Q: How does a binder grip a surface where exposed acids lie beside prolines, a leucine and an arginine? That is the problem posed by this site on an EfeO-type cupredoxin-like domain-containing protein from Leucobacter.

The target sequence is: MLAILLSVGLAGCAAGKPPVVPSDDDAKVAVTVRVVDNSFEPSEITIDAGQAVNWVFEGPSSEHDVVADDGSFVSELMRSGSYTHVFTDAGSFDYLCSTHPEMRGNVTVE

The starting nanobody is: QVQLVESGGGLVQAGGSLRLSCAASGYTGDLSRMGWYRQAPGKERELVAGILASFGFPYYADSVKGRFTISRDNAKNTVYLQMNSLKPEDTAVYYCAAKQRGVGSRDYWGQGTQVTVSS

Computed backbone of the complex, before any changes:
Amino acid sequence: MLAILLSVGLAGCAAGKPPVVPSDDDAKVAVTVRVVDNSFEPSEITIDAGQAVNWVFEGPSSEHDVVADDGSFVSELMRSGSYTHVFTDAGSFDYLCSTHPEMRGNVTVE
Amino acid sequence: QVQLVESGGGLVQAGGSLRLSCAASGYTGDLSRMGWYRQAPGKERELVAGILASFGFPYYADSVKGRFTISRDNAKNTVYLQMNSLKPEDTAVYYCAAKQRGVGSRDYWGQGTQVTVSS
């Protein structure tokens, strides 16, 4: 007879990282941004609506992510790998690294 | 026009606490993030803490993690910075900042509130 223990742990009440949005791995990449310790290179880019941006995580020491202010693109933490997002709507999309918030970037979509 | 008004600064002994407030007005809900920066004499302005508007996701500079807590009252368009375990190195003018979402986005800055931590 398995006893089920219900425990309600009080985790911090602060909101967590926005949900990860799956990478658009099949998209044709228009612009590549390097993610290194501790910057996005280039940090500001302009693309046309319908184009994709590919973030390439190069580390070498730290894990990073890309987290859009509006949650429209959110990667996992990675030391190495890549993440791709297709921008379908015109606008200005600020983002940051959740663990290194001085790392900032912007995608302007025309 | 977006306007940001800080309050809650003052003089406090090391180890003490202060709570800063920033009330935002003159916007229609187009801010993507709000937060706090500080500038000590002879230093560049640096990020302290921020919060993403859409998700309430807080983020912190390493120098304040575990000591400072940012929060937002969604009903009042107000962000708060609870500063605990204050150190003399936290002495600075603290500025509220907000980023407007959308084309041609700009940072908005408050006028600043002085925080002085005596040893």

A: It has to offer polar partners to the charges while covering the nonpolar patches. All structures and binding effects here are computed, and none is measured. Numbering runs sequentially along each chain, with no antibody scheme.

At the start, the binder's R33 in CDR1 forms a salt bridge with target D69, while K99 and R101 in CDR3 pair with target D94 and D70. In CDR2, F55, F57 and Y59 rest against the target's loops and the strand residue L96.

Q: Each replacement is in the binder, and each mutant is compared with the running best. What does S105G in CDR3 do?

A: It is computed to be neutral, so the starting design stays. Serine only grazes target S92 and D94, and glycine makes no lasting contact. The binder's R101 also loses its salt bridge to D70, with no evident net cost.

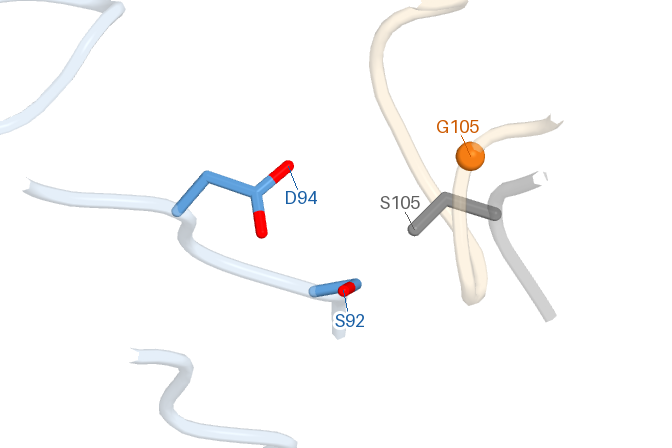
S105G near target S92 and D94, with the old side chain gray, the new one orange and target residues blue. Throughout, dashed lines are the polar contacts of just the one model drawn; the description keeps to bonds found in a majority of the models.

Q: And G56S, in CDR2?

A: The prediction is essentially unchanged, and the mutant is set aside. Both residues merely brush target A15, so the added hydroxyl seems to find no useful partner.

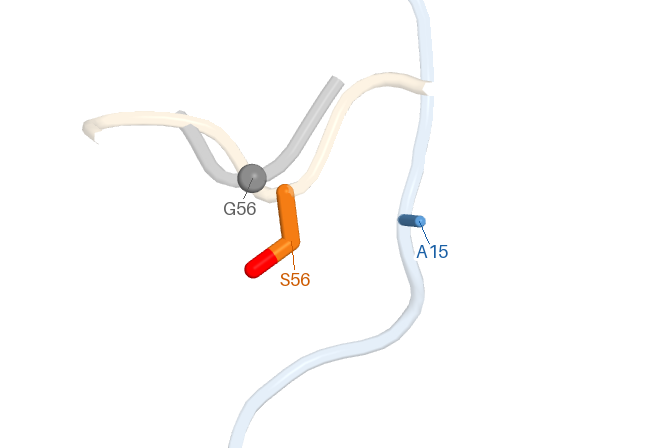
G56S beside target A15.

Q: What about R33S in CDR1 with S54D and F57Y in CDR2?

A: The combination is computed to be strongly unfavorable, with no reliable placement on the target. It removes the R33 salt bridge to target D69, puts an acid near D69 and D70, and adds a hydroxyl to the ring that lies on target G16, K17, P18 and S98. Charge repulsion is plausible, but the effects cannot be separated.

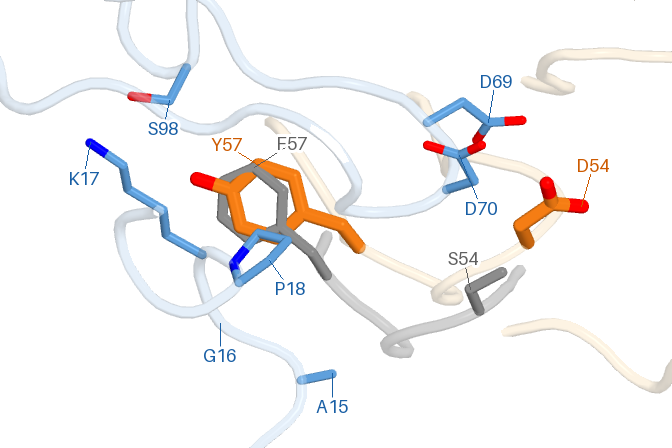
F57Y and S54D with target G16, K17, P18, D69, D70 and S98.

Q: How does F57R fare alone?

A: It is computed to be very unfavorable, and no dependable pose emerges. Phenylalanine covers the target's G16 to P18 stretch and S98. Arginine probably serves poorly because it trades that nonpolar face for a positive charge near target K17.

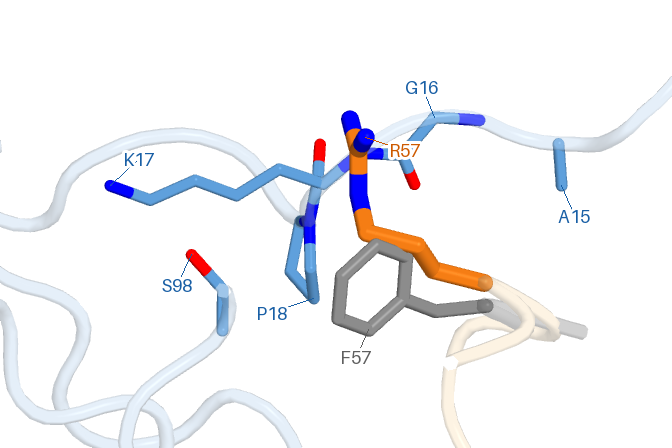
F57R, overlaid on the earlier design's pose, with target G16, K17, P18 and S98.

Q: What happens with S54L in CDR2?

A: This replacement is computed to be favorable and gives a new running best. Serine hardly reaches target D69 and D70, whereas leucine packs against D70. Even an aspartate has carbon and backbone surface to lean on, which may explain the gain.

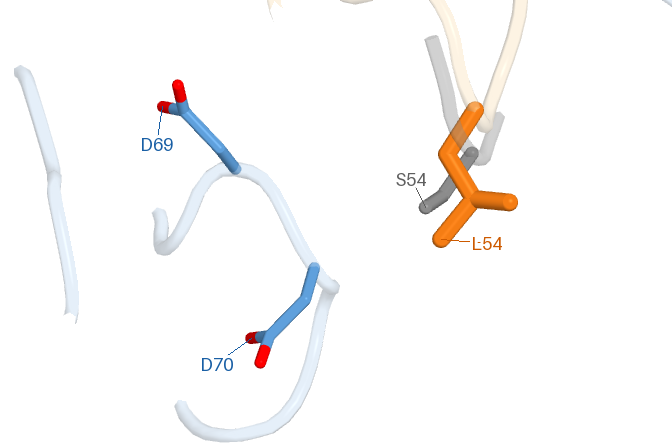
S54L beside target D69 and D70.

Q: From there, what about L54Y, F57L and S105K?

A: Together they are computed to be strongly unfavorable, leaving the pose uncertain. The leucine on target D70 becomes a bulky ring, the ring on G16 to P18 becomes a shorter branched chain, and a CDR3 position without steady contact gains a charge. Disturbed CDR2 packing is a reasonable guess, though no single cause is established.

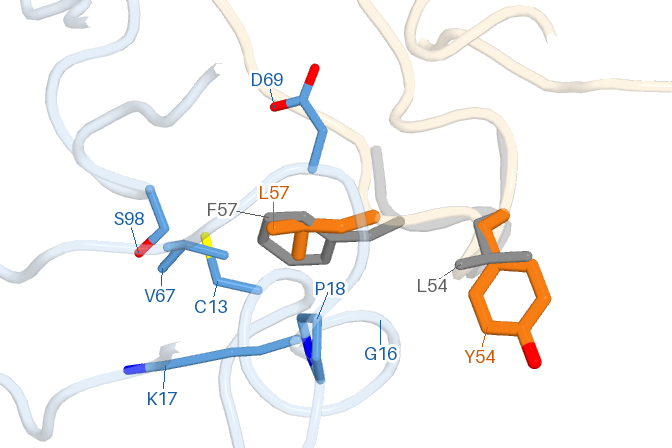
F57L and L54Y with target G16, K17, P18, D69 and S98.

Q: And Y59W, also in CDR2?

A: Tryptophan is computed to be unfavorable, so tyrosine stays. Both pack on target L96 and P101, but the binder shifts its pose. The larger ring may fit only at the expense of the surrounding interface.

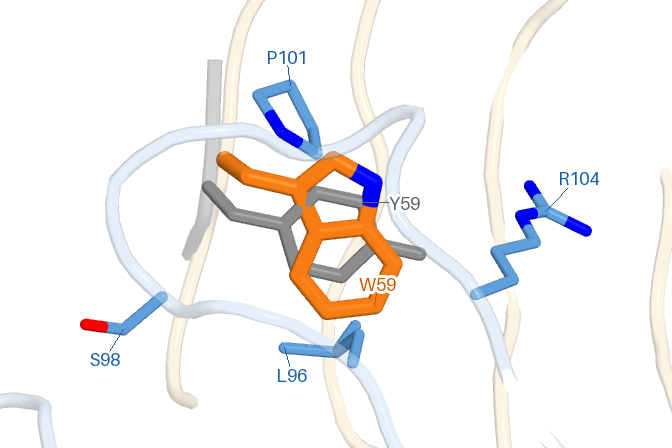
Y59W with target L96, S98, P101 and R104.

Q: What do L52K and P58L in CDR2 do alongside K99R in CDR3?

A: The result is computed to be heavily unfavorable, without a credible docking arrangement. In the running best, L52 packs on target D69, P58 skims A15 and K99 forms a salt bridge with D94. Lysine and arginine look like natural partners for those acids, but charge matching does not rescue this set, and the culprit is unknown.

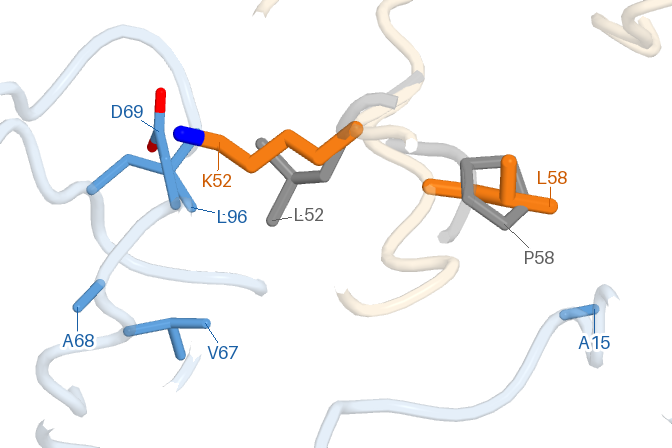
L52K and P58L, overlaid on the earlier design's pose, with target A15, D69 and L96.

Q: How about P58T by itself?

A: It is computed to be unfavorable and is not kept. Threonine, like proline, makes only glancing contact with target A15, so the contacts do not explain the loss. Removing proline's backbone restraint might matter.

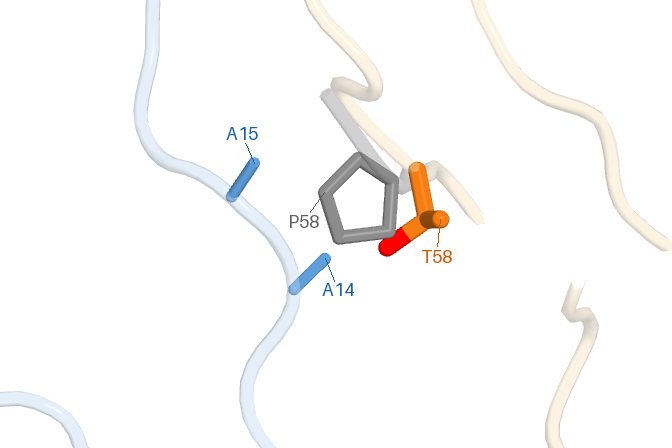
P58T near target A14 and A15.

Q: What about F55V and P58T in CDR2 with G102N in CDR3?

A: This trio is computed to be favorable, and all three enter the running best. V55 keeps the packing on target P18 and D70 but gives up G71. T58 now makes a backbone-to-backbone hydrogen bond with target A15, which proline, lacking an amide hydrogen, could not donate. N102 packs on target G91 and hydrogen-bonds to the backbone of S92, which glycine scarcely reached.

Meanwhile, the binder's R33 loses its packing on D69 and a hydrogen bond to the backbone of target Y95. No one replacement can take the credit, but the effect of P58T appears to depend on its company.

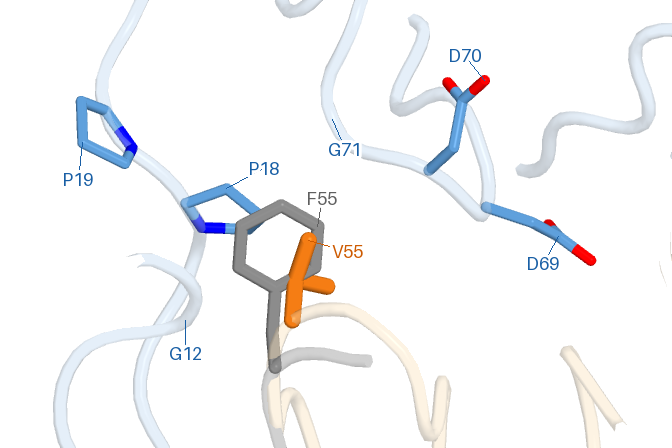
F55V with target P18, P19, D70 and G71.

Q: What comes of L52P, L54H and Y59K, all in CDR2?

A: They are computed to be markedly unfavorable, and the binder finds no trustworthy pose. The original residues pack on target D69, on D70, and on L96 and P101, respectively. Proline may distort the backbone while histidine and lysine make the packing face more polar, though their shares are unresolved.

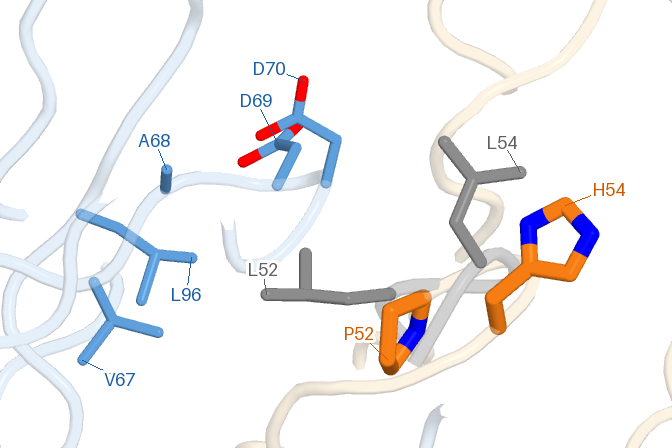
L52P and L54H, overlaid on the earlier design's pose, with target D69, D70 and L96.

Q: And L54I, F57M and N102L?

A: The computed effect is about even, so the running best stands. I54 still packs on target D70. M57 keeps the phenylalanine's contacts and adds target V67, while L102 loses the G91 packing and the S92 hydrogen bond. Gains and losses could be cancelling, but in this setting position 57 does not need a ring.

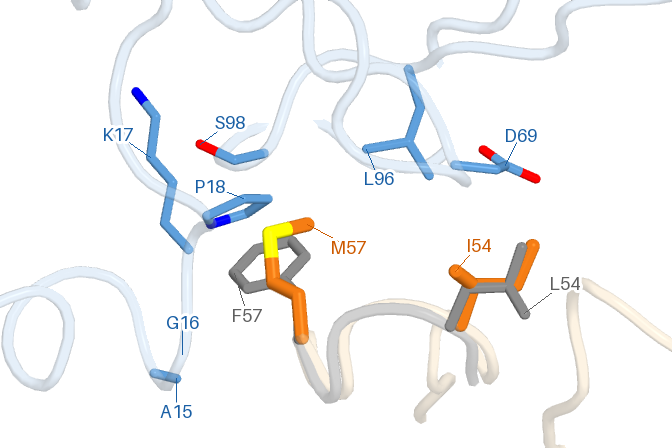
F57M and L54I with target G16, K17, P18, D69 and S98.

Q: What about A53V in CDR2 with Q100L and S105G in CDR3?

A: These are computed to be favorable, and all are carried forward. None of the three positions holds a steady target contact before or after. Elsewhere, the binder's S32 regains its hydrogen bond and packing with target D69, and R33 packs on D69 again, while framework Y37 loses its hydrogen bond to target R104. An indirect effect on loop shape is plausible. S105G alone is neutral in the starting design, but its share here is unknown.

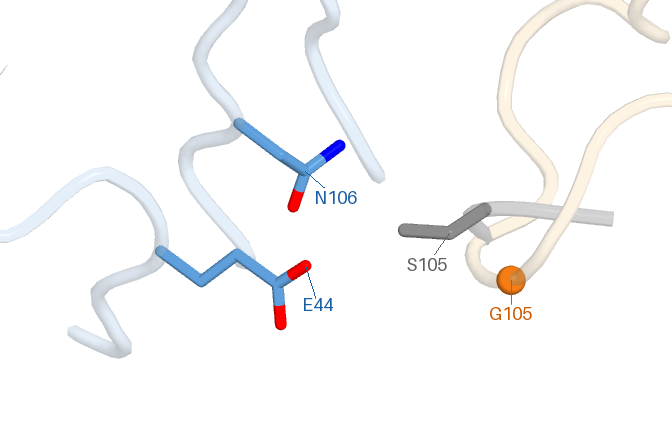
S105G with target E44 and N106.

Q: How do V55E, Y59H and L100I fare?

A: The set is computed to be strongly unfavorable, with no convincing pose. V55 packs on target P18 and D70, so glutamate would bring one acid beside another. Histidine offers a smaller, more polar ring to target L96 and P101, and L100 has no steady contact to lose. The CDR2 replacements are the likelier causes, though neither is isolated.

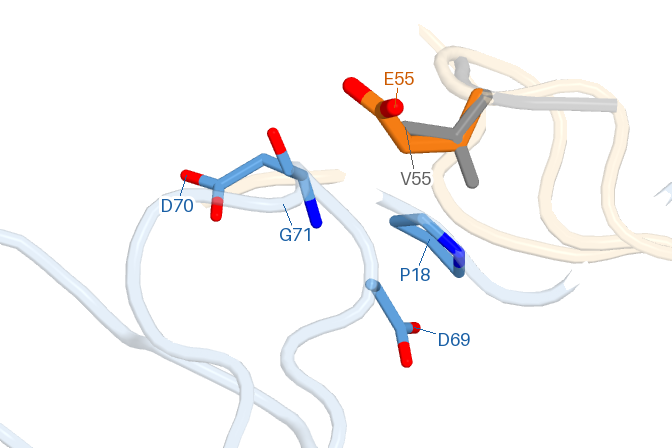
V55E with target P18, D69, D70 and G71.

Q: And R33T, L52I and F57R?

A: Here the change is computed to be severely unfavorable, and the placement is unreliable. It removes R33's salt bridge to target D69 and its hydrogen bond to the Y95 backbone, reshapes the leucine against D69, and puts a charge at the G16 to P18 stretch. F57R alone causes a similar loss in the starting design, so it may be enough here.

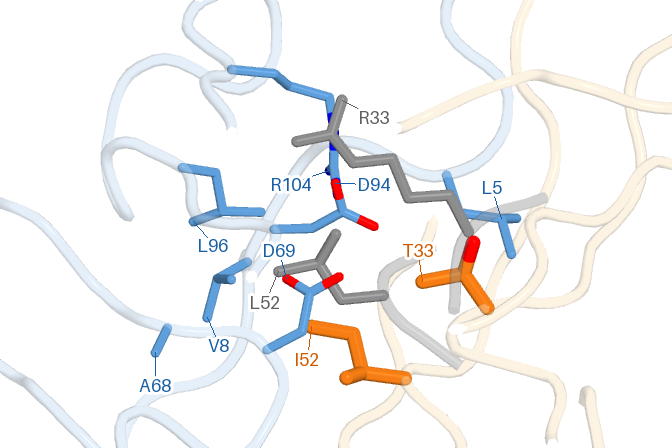
R33T and L52I with target D69, D94, L96 and R104.

Q: What does R33I do alone?

A: It is computed to be roughly neutral, and arginine is retained. R33 packs on target D69, L96 and R104 and bonds to D69 and Y95, but its charge lies close to that of R104. Isoleucine keeps only the R104 packing.

The binder's R101 now forms a salt bridge with D69 and packs on D70, and S32 hydrogen-bonds to D94, although N102 loses its packing on G91. These new contacts, with relief of the repulsion, may offset the missing arginine.

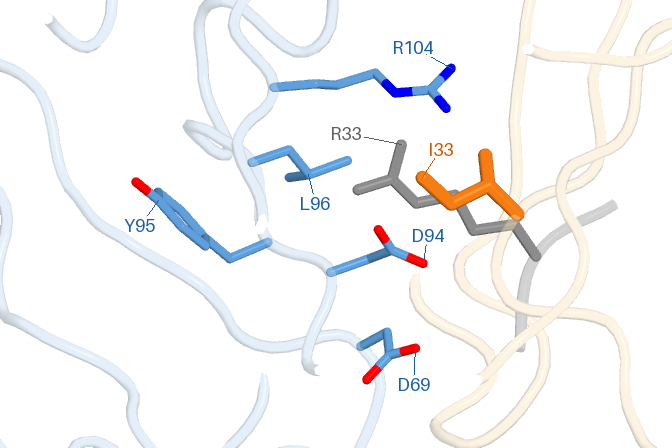
R33I with target D69, D94, Y95, L96 and R104.

Q: What about R33Y, K99E and L100F?

A: This mutant is computed to be strongly unfavorable and is dropped. Y33 hardly touches target D69, and the binder's S32 loses its hold there too. E99 still packs on D94 and gains a salt bridge to target R104, but it swaps the D94 salt bridge for like-charge proximity to both D69 and D94. F100 stays out of steady contact, and N102 loses G91. Taking two positive charges from an acidic patch and adding a negative one probably outweighs the new pairing.

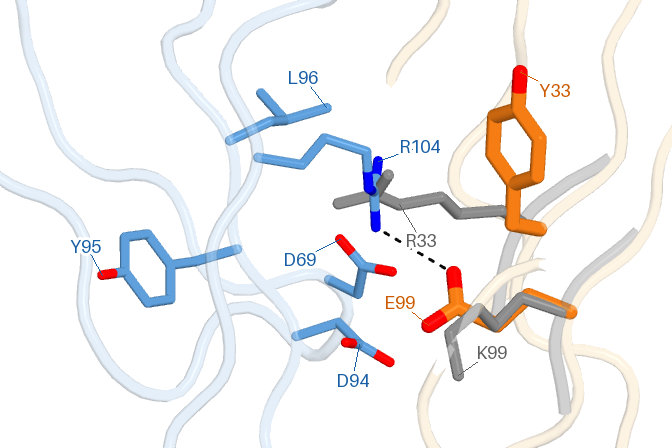
R33Y and K99E with target D69, D94, Y95, L96 and R104.

Q: Which design is best overall?

A: The one carrying A53V, S54L, F55V, P58T, Q100L, G102N and S105G. It is computed to be far more favorable than the start, with a confidently predicted interface.

Its sequence is: QVQLVESGGGLVQAGGSLRLSCAASGYTGDLSRMGWYRQAPGKERELVAGILVLVGFTYYADSVKGRFTISRDNAKNTVYLQMNSLKPEDTAVYYCAAKLRNVGGRDYWGQGTQVTVSS

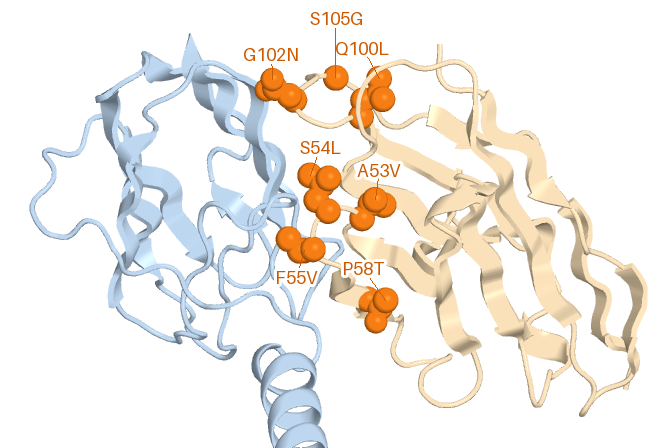
The final complex, with the target pale blue, the binder pale orange and side chains that differ from the start as orange spheres.

Q: What does this target want from a binder?

A: The predictions favor complementary charges beside well-fitted nonpolar packing. The binder's R33, K99 and R101 pair with target D69, D94 and D70, and its D107 pairs with target R104. S32 and N102 add hydrogen bonds to D69 and the S92 backbone. R33 can give way to isoleucine, apparently because R101 takes over at D69.

For packing, they favor aliphatic binder residues at 52, 54 and 55 against the D69 and D70 loop, and phenylalanine or perhaps methionine at 57 against G16 to P18. Tyrosine suits 59, over target L96 and P101, with framework L47 covering P101 and E102.

They disfavor arginine at 57 and tryptophan at 59. Acids at 54, 55 or 99 also look best avoided, though that evidence comes only from combined replacements.